# Mutating a nanobody against an XRE family regulator from Collinsella

The starting design was a nanobody (VHH) of 125 residues, set against a largely helical face of an XRE family transcriptional regulator from unclassified Collinsella. All structures and outcomes here came from computation, and none was measured in the lab.

Target sequence, possibly one domain of the protein: MTAPASTKYKVSKKVVKRYLADHDLTQKQLAQMAGITPGALSALIRCQRDMRVGNLFALADAMRMDPRDLVEKVDE

Starting nanobody: QVQLVESGGGSVQAGGSLRLSCVASGDVSRIFLVGWFRQAPGKEREGVAALIIGLGATYYADSVKGRFTVSLDNAKNTVYLQMNSLKPEDTALYYCAAILRLTPEEPPGGKLLYWGQGTQVTVSA

Backbone model:
Amino acid sequence: MTAPASTKYKVSKKVVKRYLADHDLTQKQLAQMAGITPGALSALIRCQRDMRVGNLFALADAMRMDPRDLVEKVDE
Amino acid sequence: QVQLVESGGGSVQAGGSLRLSCVASGDVSRIFLVGWFRQAPGKEREGVAALIIGLGATYYADSVKGRFTVSLDNAKNTVYLQMNSLKPEDTALYYCAAILRLTPEEPPGGKLLYWGQGTQVTVSA
């Protein structure tokens, strides 16, 4: 039997949506603040791609959020 | 405030290994995200590896997965990047970066993202 896959984390859609609502921002505006494309942010929120190192840093810096609060475990 | 000082760069032949170090000083207890970026001449800076302190989660660029390992020695306030099976395309200036958490003692607009000065890695064919 193989061991379960390592725990992975992704950007929390819930946390991002709450942040947008609390700051009266659109998803496009947040992407601009972070210096990433709107498509890159959308893909991260919908878990369409692995989290990229630069995007994690950009979001954490832009949202001024502890990355431990920004990410959540992936259910597998 | 924190200071980040990289070391361990150098020249190696393709297939070789190097271990980069990043020593953090200052408000090190506030650091919650650390990582490595690189910038080759004429290219944009790209994220290479990251580690979320506390969670232990690590992330890597696709181009380095399986070859590079990021790790942390809390006792020495040092972040490492172990680089194995190096390729000429890994040639770049490597930077350590850190994100700090906000504290009640600081203004809400204070600087959270800090960078080191960089250490050069050159991989010859």

Numbering is sequential along each chain and follows no antibody scheme. The nanobody's L33, F37, A50, A97, I99 and L113 covered a hydrophobic patch around target V53, L56 and F57. CDR2 reached target Y9, R68 and V71, while CDR3 ran past target D61 and R64. This design was the first running best.

## Design 1: Y59N+G110D

Y59N in CDR2 and G110D in CDR3 were together predicted to diminish binding, and neither was kept. Y59 had rested against target Y9, M51 and L56. Asparagine stayed against M51 and hydrogen bonded to its backbone, but no longer reached Y9 or L56. D110 preserved the backbone hydrogen bond to target R64. Losing the aromatic ring seemed the likelier cost, although the mutations were not tested apart.

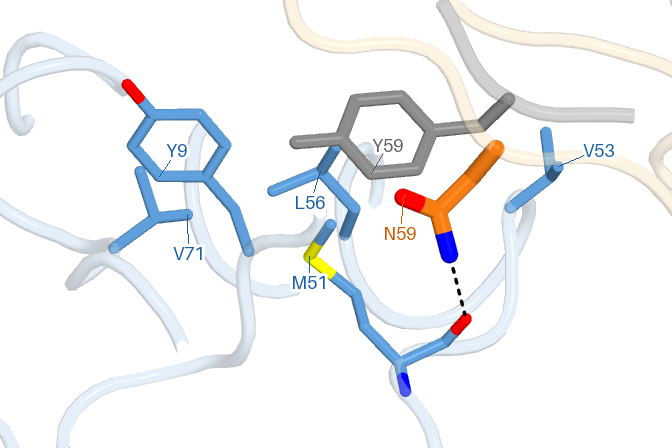
Y59N near target Y9, M51 and L56, with the old side chain in gray, the new one in orange and target residues in blue. Each close-up shows one of several predicted models, with close polar atoms joined by dashes; the description keeps to bonds found in a majority of the models.

## Design 2: L55F+L102I

With L55F in CDR2 and L102I in CDR3, the modelled interaction got weaker, so the starting design remained the running best. F55 kept the leucine's contacts with target Y9 and R68 and added V71. I102 still lay against target R64, but the backbone hydrogen bond from binder P108 to that arginine disappeared. The β-branched isoleucine may have shifted the loop, though the bulkier ring at 55 could also have been responsible.

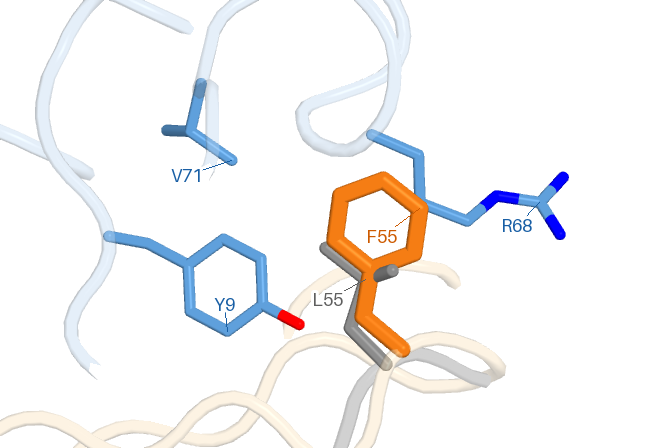
L55F beside target Y9, R68 and V71.

## Design 3: A50L

A50L, in CDR2, was computed to be strongly unfavorable and was dropped. The alanine's methyl group had sat against target V53, and with leucine there the nanobody could not be placed reliably on the target. That left no new contacts to interpret, but a plausible reading was that this spot had too little room for a larger side chain.

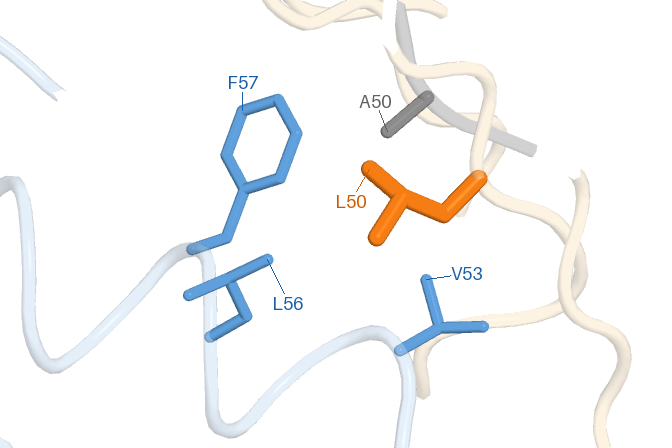
A50L with target V53, L56 and F57.

## Design 4: G110Q+L112P

The CDR3 pair G110Q+L112P was predicted to improve binding and became the running best. Q110 retained the backbone hydrogen bond to target R64, and P112 touched target D61 as well as R64, the leucine's only partner. Elsewhere, binder Y59 gained a hydrogen bond to the backbone of target Y9, binder I99 reached target P67, and binder R101 met target D66. Binder I52 drew away from target L56, P67 and R68.

Replacing a glycine and adding a proline both restrict the backbone, so the loop may have been steadied in a suitable shape. Neither mutation could be credited alone.

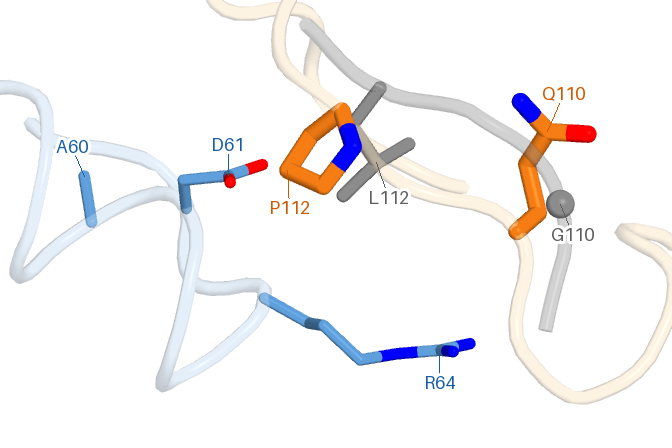
L112P and G110Q alongside target A60, D61 and R64.

## Design 5: L33I+I52M+G109V

L33I+I52M+G109V, one mutation in each CDR, was predicted to impair binding severely, and Design 4 stayed ahead. L33 had nestled against target L56, F57 and P67, I52 had contacted target V71, and G109 had only grazed target R64. The variant gave no trustworthy bound structure. Moving the branch point at 33 could have spoiled a close hydrophobic fit, and valine at 109 could have strained the loop, but the cause remained unresolved.

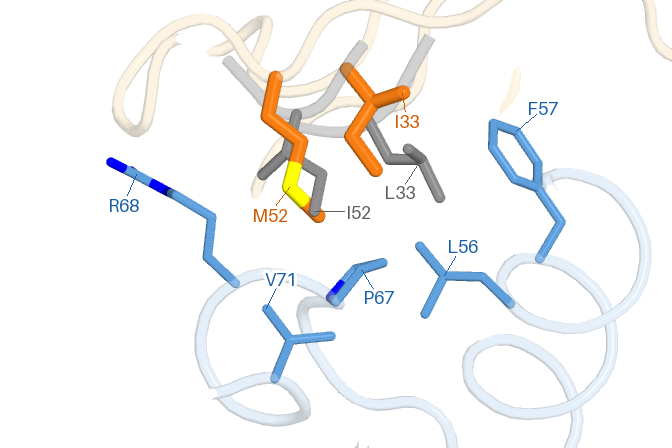
L33I and I52M among target L56, F57, P67, R68 and V71.

## Design 6: F32Y+G109Y+L113S

The modelled interaction got much weaker with F32Y in CDR1 plus G109Y and L113S in CDR3, and all were discarded. F32 had leaned on target R68, and G109 had been at the fringe of target R64. L113 had lain against target F57 and D61, with a backbone hydrogen bond to D61. The new complex was too uncertain to read. Serine would remove hydrophobic cover from F57, although either tyrosine might also have contributed.

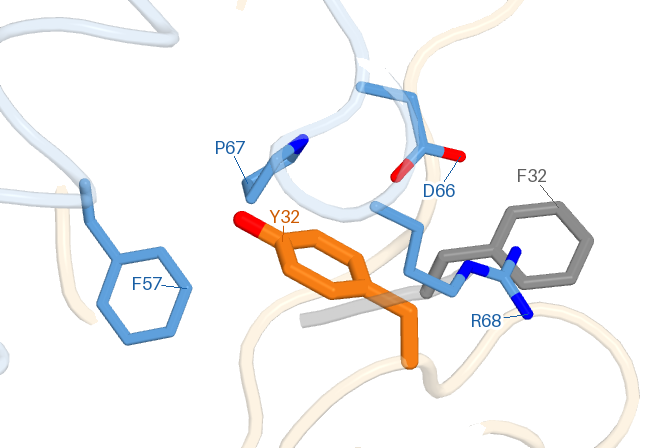
F32Y near target F57, D66, P67 and R68.

## Design 7: L55F+Q110I

Combining L55F in CDR2 with Q110I in CDR3 was computed to be highly unfavorable, leaving the running best unchanged. L55 had contacted target Y9 and R68, and the backbone of Q110 had bonded to target R64. No dependable binding mode emerged afterward. Both designs containing F55 had lost ground, which cast suspicion on the ring, but each carried another mutation too.

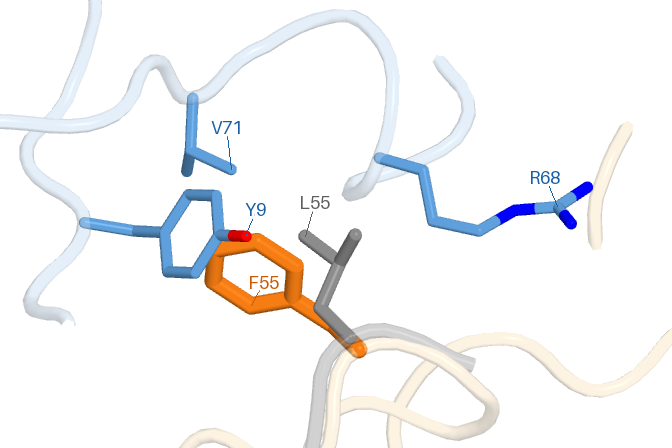
L55F with target Y9, R68 and V71, the variant laid onto the earlier design's pose.

## Design 8: F32S

On its own, F32S in CDR1 was predicted to boost binding, and it joined G110Q+L112P in the running best. The phenylalanine had rested on target R68, whereas serine only skimmed target D66, P67 and R68. Meanwhile, binder I52 regained its contact with R68. A small polar residue probably suited this charged rim better than a large ring, and may have let the arginine settle against CDR2.

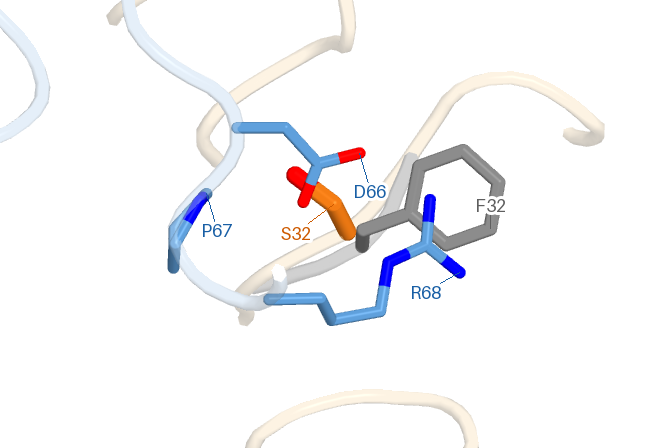
F32S next to target D66, P67 and R68.

## Design 9: I99L

I99L in CDR3 was predicted to impair binding and was not carried forward. Isoleucine had spanned target F57, A60, D61 and P67, and leucine held all of these except F57. Binder I52 picked up target P67, but binder P112 lost target R64 and the backbone of binder L113 lost its hydrogen bond to D61. Since the two side chains are isomers, shape appeared to matter here, both for reaching F57 and for seating the rest of CDR3.

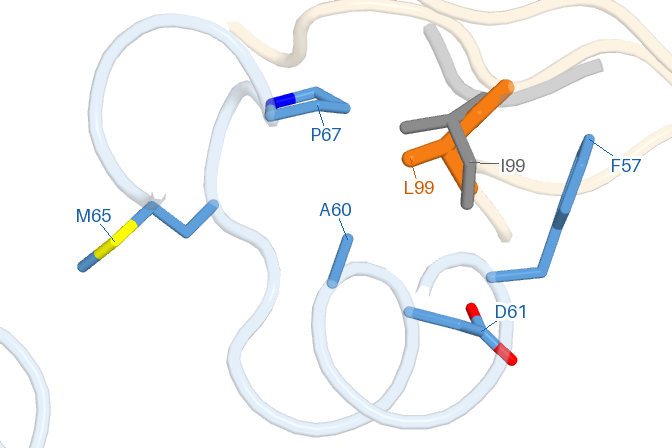
I99L surrounded by target F57, A60, D61, M65 and P67.

## Design 10: P107K

P107K in CDR3 left predicted binding about the same, so Design 8 remained the running best. Proline had made only glancing contact with target R64, while lysine lay against it and formed a backbone hydrogen bond to it. The contacts did not explain the lack of gain. Added loop flexibility, or a positive charge beside an arginine, may have offset them.

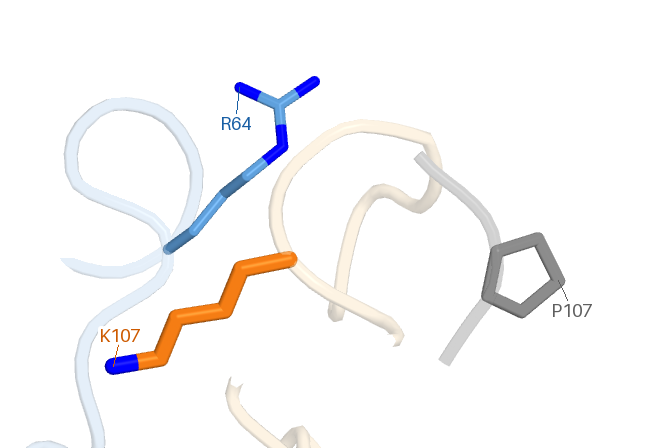
P107K beside target R64, with the old binder laid onto the new pose.

## Design 11: K111R

The CDR3 mutation K111R was computed to be roughly neutral, and lysine was retained. K111 had formed a salt bridge with target D61, and arginine formed one as well. Either positive side chain seemed able to pair with this aspartate, with no evident advantage from arginine's broader head group.

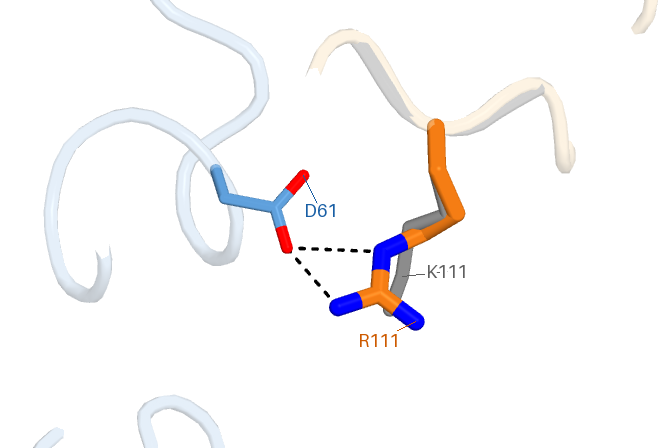
K111R and target D61.

## Design 12: S32D

S32D in CDR1 was predicted to diminish binding sharply, so serine stayed. S32 had sat lightly by target D66, P67 and R68, and the aspartate variant had no reliable placement. Although R68 might have looked like a salt bridge partner, it was flanked by target D66 and D69. Repulsion from those acids, or the cost of partly burying a charge, could have accounted for the result.

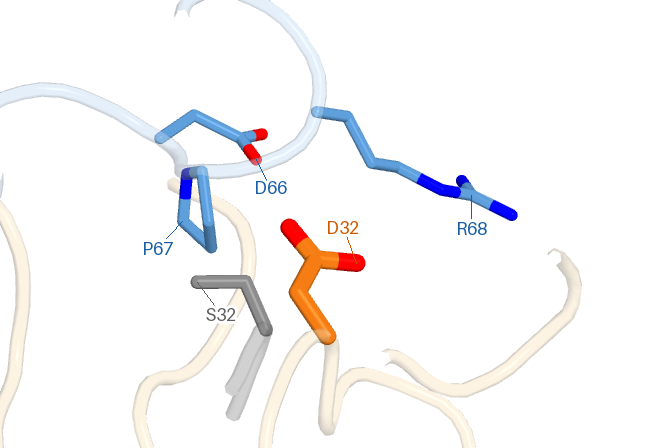
S32D near target D66, P67 and R68.

## Design 13: S32T

With S32T, the modelled interaction was essentially unchanged, and Design 8 kept its place. Threonine made fuller contact with target D66 and R68 than serine had, and binder I52 reached target L56, without a net benefit. Taken with phenylalanine and aspartate, this suggested that position 32 was best served by something small, polar and uncharged.

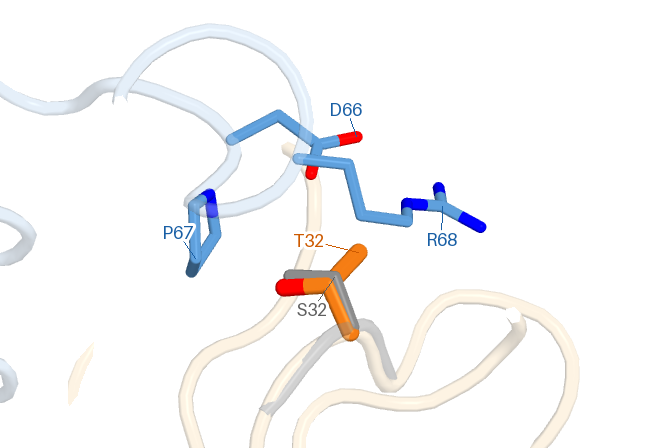
S32T alongside target D66, P67 and R68.

## Design 14: L113N

L113N in CDR3 was computed to be very unfavorable and was set aside. Asparagine still touched target D61, but lacked the leucine's contact with target F57 and its backbone hydrogen bond to D61. The losses spread: binder Y59 no longer bonded to target Y9, binder I99 left target A60, and binder P112 left target R64. This single mutation pointed to a need for hydrophobic bulk beside F57, consistent with Design 6, which included L113S.

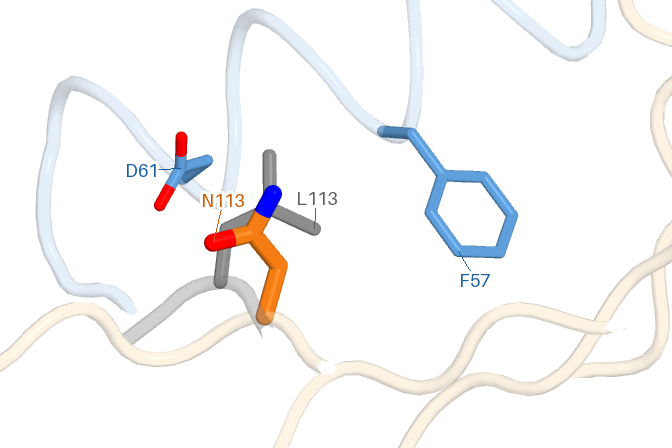
L113N with target F57 and D61.

## Design 15: G35L

G35L in CDR1 was predicted to impair binding greatly, and glycine was kept. G35 had just brushed target F57, and the leucine variant yielded no credible complex. Light contact did not necessarily mean spare room. Lying between binder L33 and F37, the glycine probably left space that the target's ring needed.

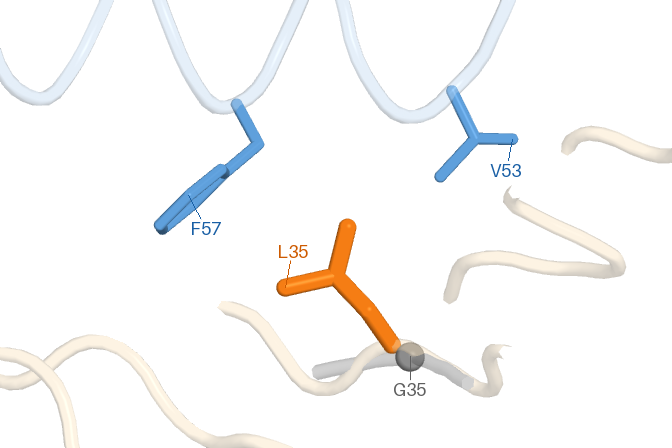
G35L near target V53 and F57.

## Design 16: A50V

A50V in CDR2 made the modelled interaction far weaker, so Design 8 again remained the running best. Valine kept the alanine's contact with target V53 and added F57, while binder S32 and I52 gained target P67 and L56, respectively. However, binder F37 lost V53, and I52 lost target R68 and V71. The extra bulk apparently nudged the target out of its seat, in line with the crowding inferred for A50L.

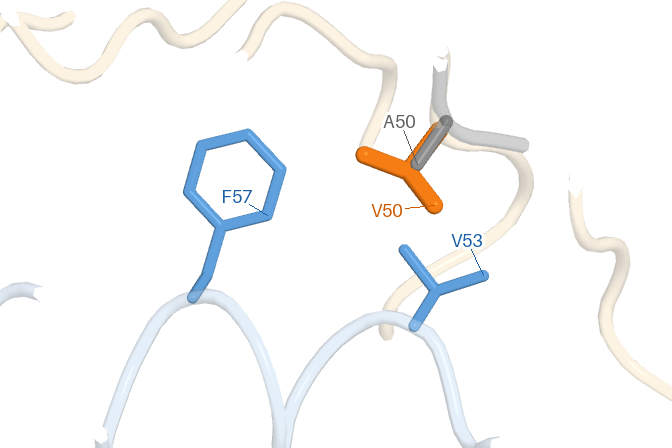
A50V beside target V53 and F57.

## Design 17: G54E+A98S+L100I

G54E in CDR2, with A98S and L100I in CDR3, was predicted to boost binding and gave a new running best. Binder G54 had made no consistent contact with the target, whereas E54 formed a salt bridge with target R68. Position 98 only grazed target F57 before and after, and neither residue at 100 engaged the target steadily. The salt bridge was the most visible explanation, but effects of the other mutations on loop shape could not be excluded.

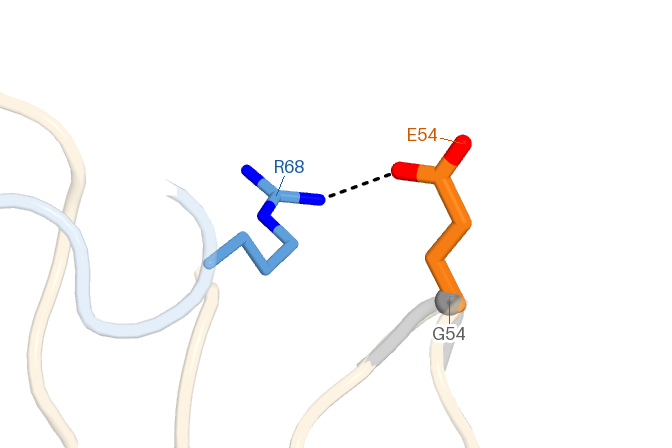
G54E and target R68.

## The final design: F32S+G54E+A98S+L100I+G110Q+L112P

Design 17 was the best overall. It was predicted to bind far better than the starting design, and its interface was modelled with confidence.

Final sequence: QVQLVESGGGSVQAGGSLRLSCVASGDVSRISLVGWFRQAPGKEREGVAALIIELGATYYADSVKGRFTVSLDNAKNTVYLQMNSLKPEDTALYYCASIIRLTPEEPPGQKPLYWGQGTQVTVSA

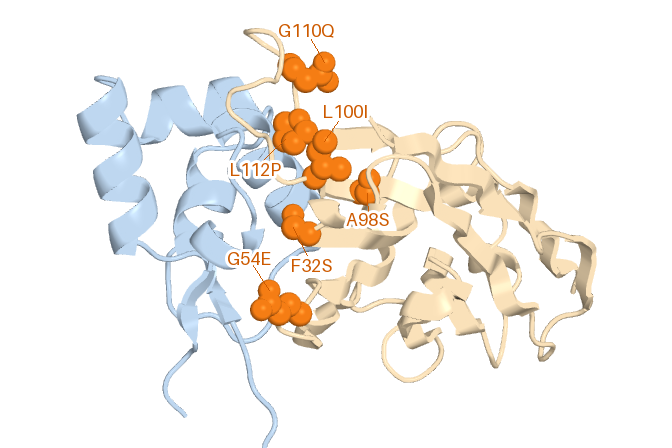
The whole final complex, with the target in pale blue, the binder in pale orange and side chains that differ from the start as orange spheres.

## What this target wants from a binder

The predictions favored closely fitted hydrophobic cover over target V53, L56, F57 and P67, supplied by binder L33, F37, I99 and L113. Single mutations supported isoleucine over leucine at 99, leucine over asparagine at 113, and very small residues at 35 and 50. Binder L55 and Y59 extended the interface toward target Y9.

Around that core, the favored design had a small, neutral polar residue at 32 and complementary charges: binder E54 with target R68, binder R101 with target D66 and D69, and binder K65 with target D50. Lysine and arginine served equally at 111, near target D61. Q110 and P112, favored as a pair, held CDR3 along target R64 and D61.

The predictions argued against added bulk at 35 or 50, aspartate at 32 and a polar residue at 113. Phenylalanine at 55, asparagine at 59 and larger residues at 109 were also suspect, though each was tried only alongside other mutations.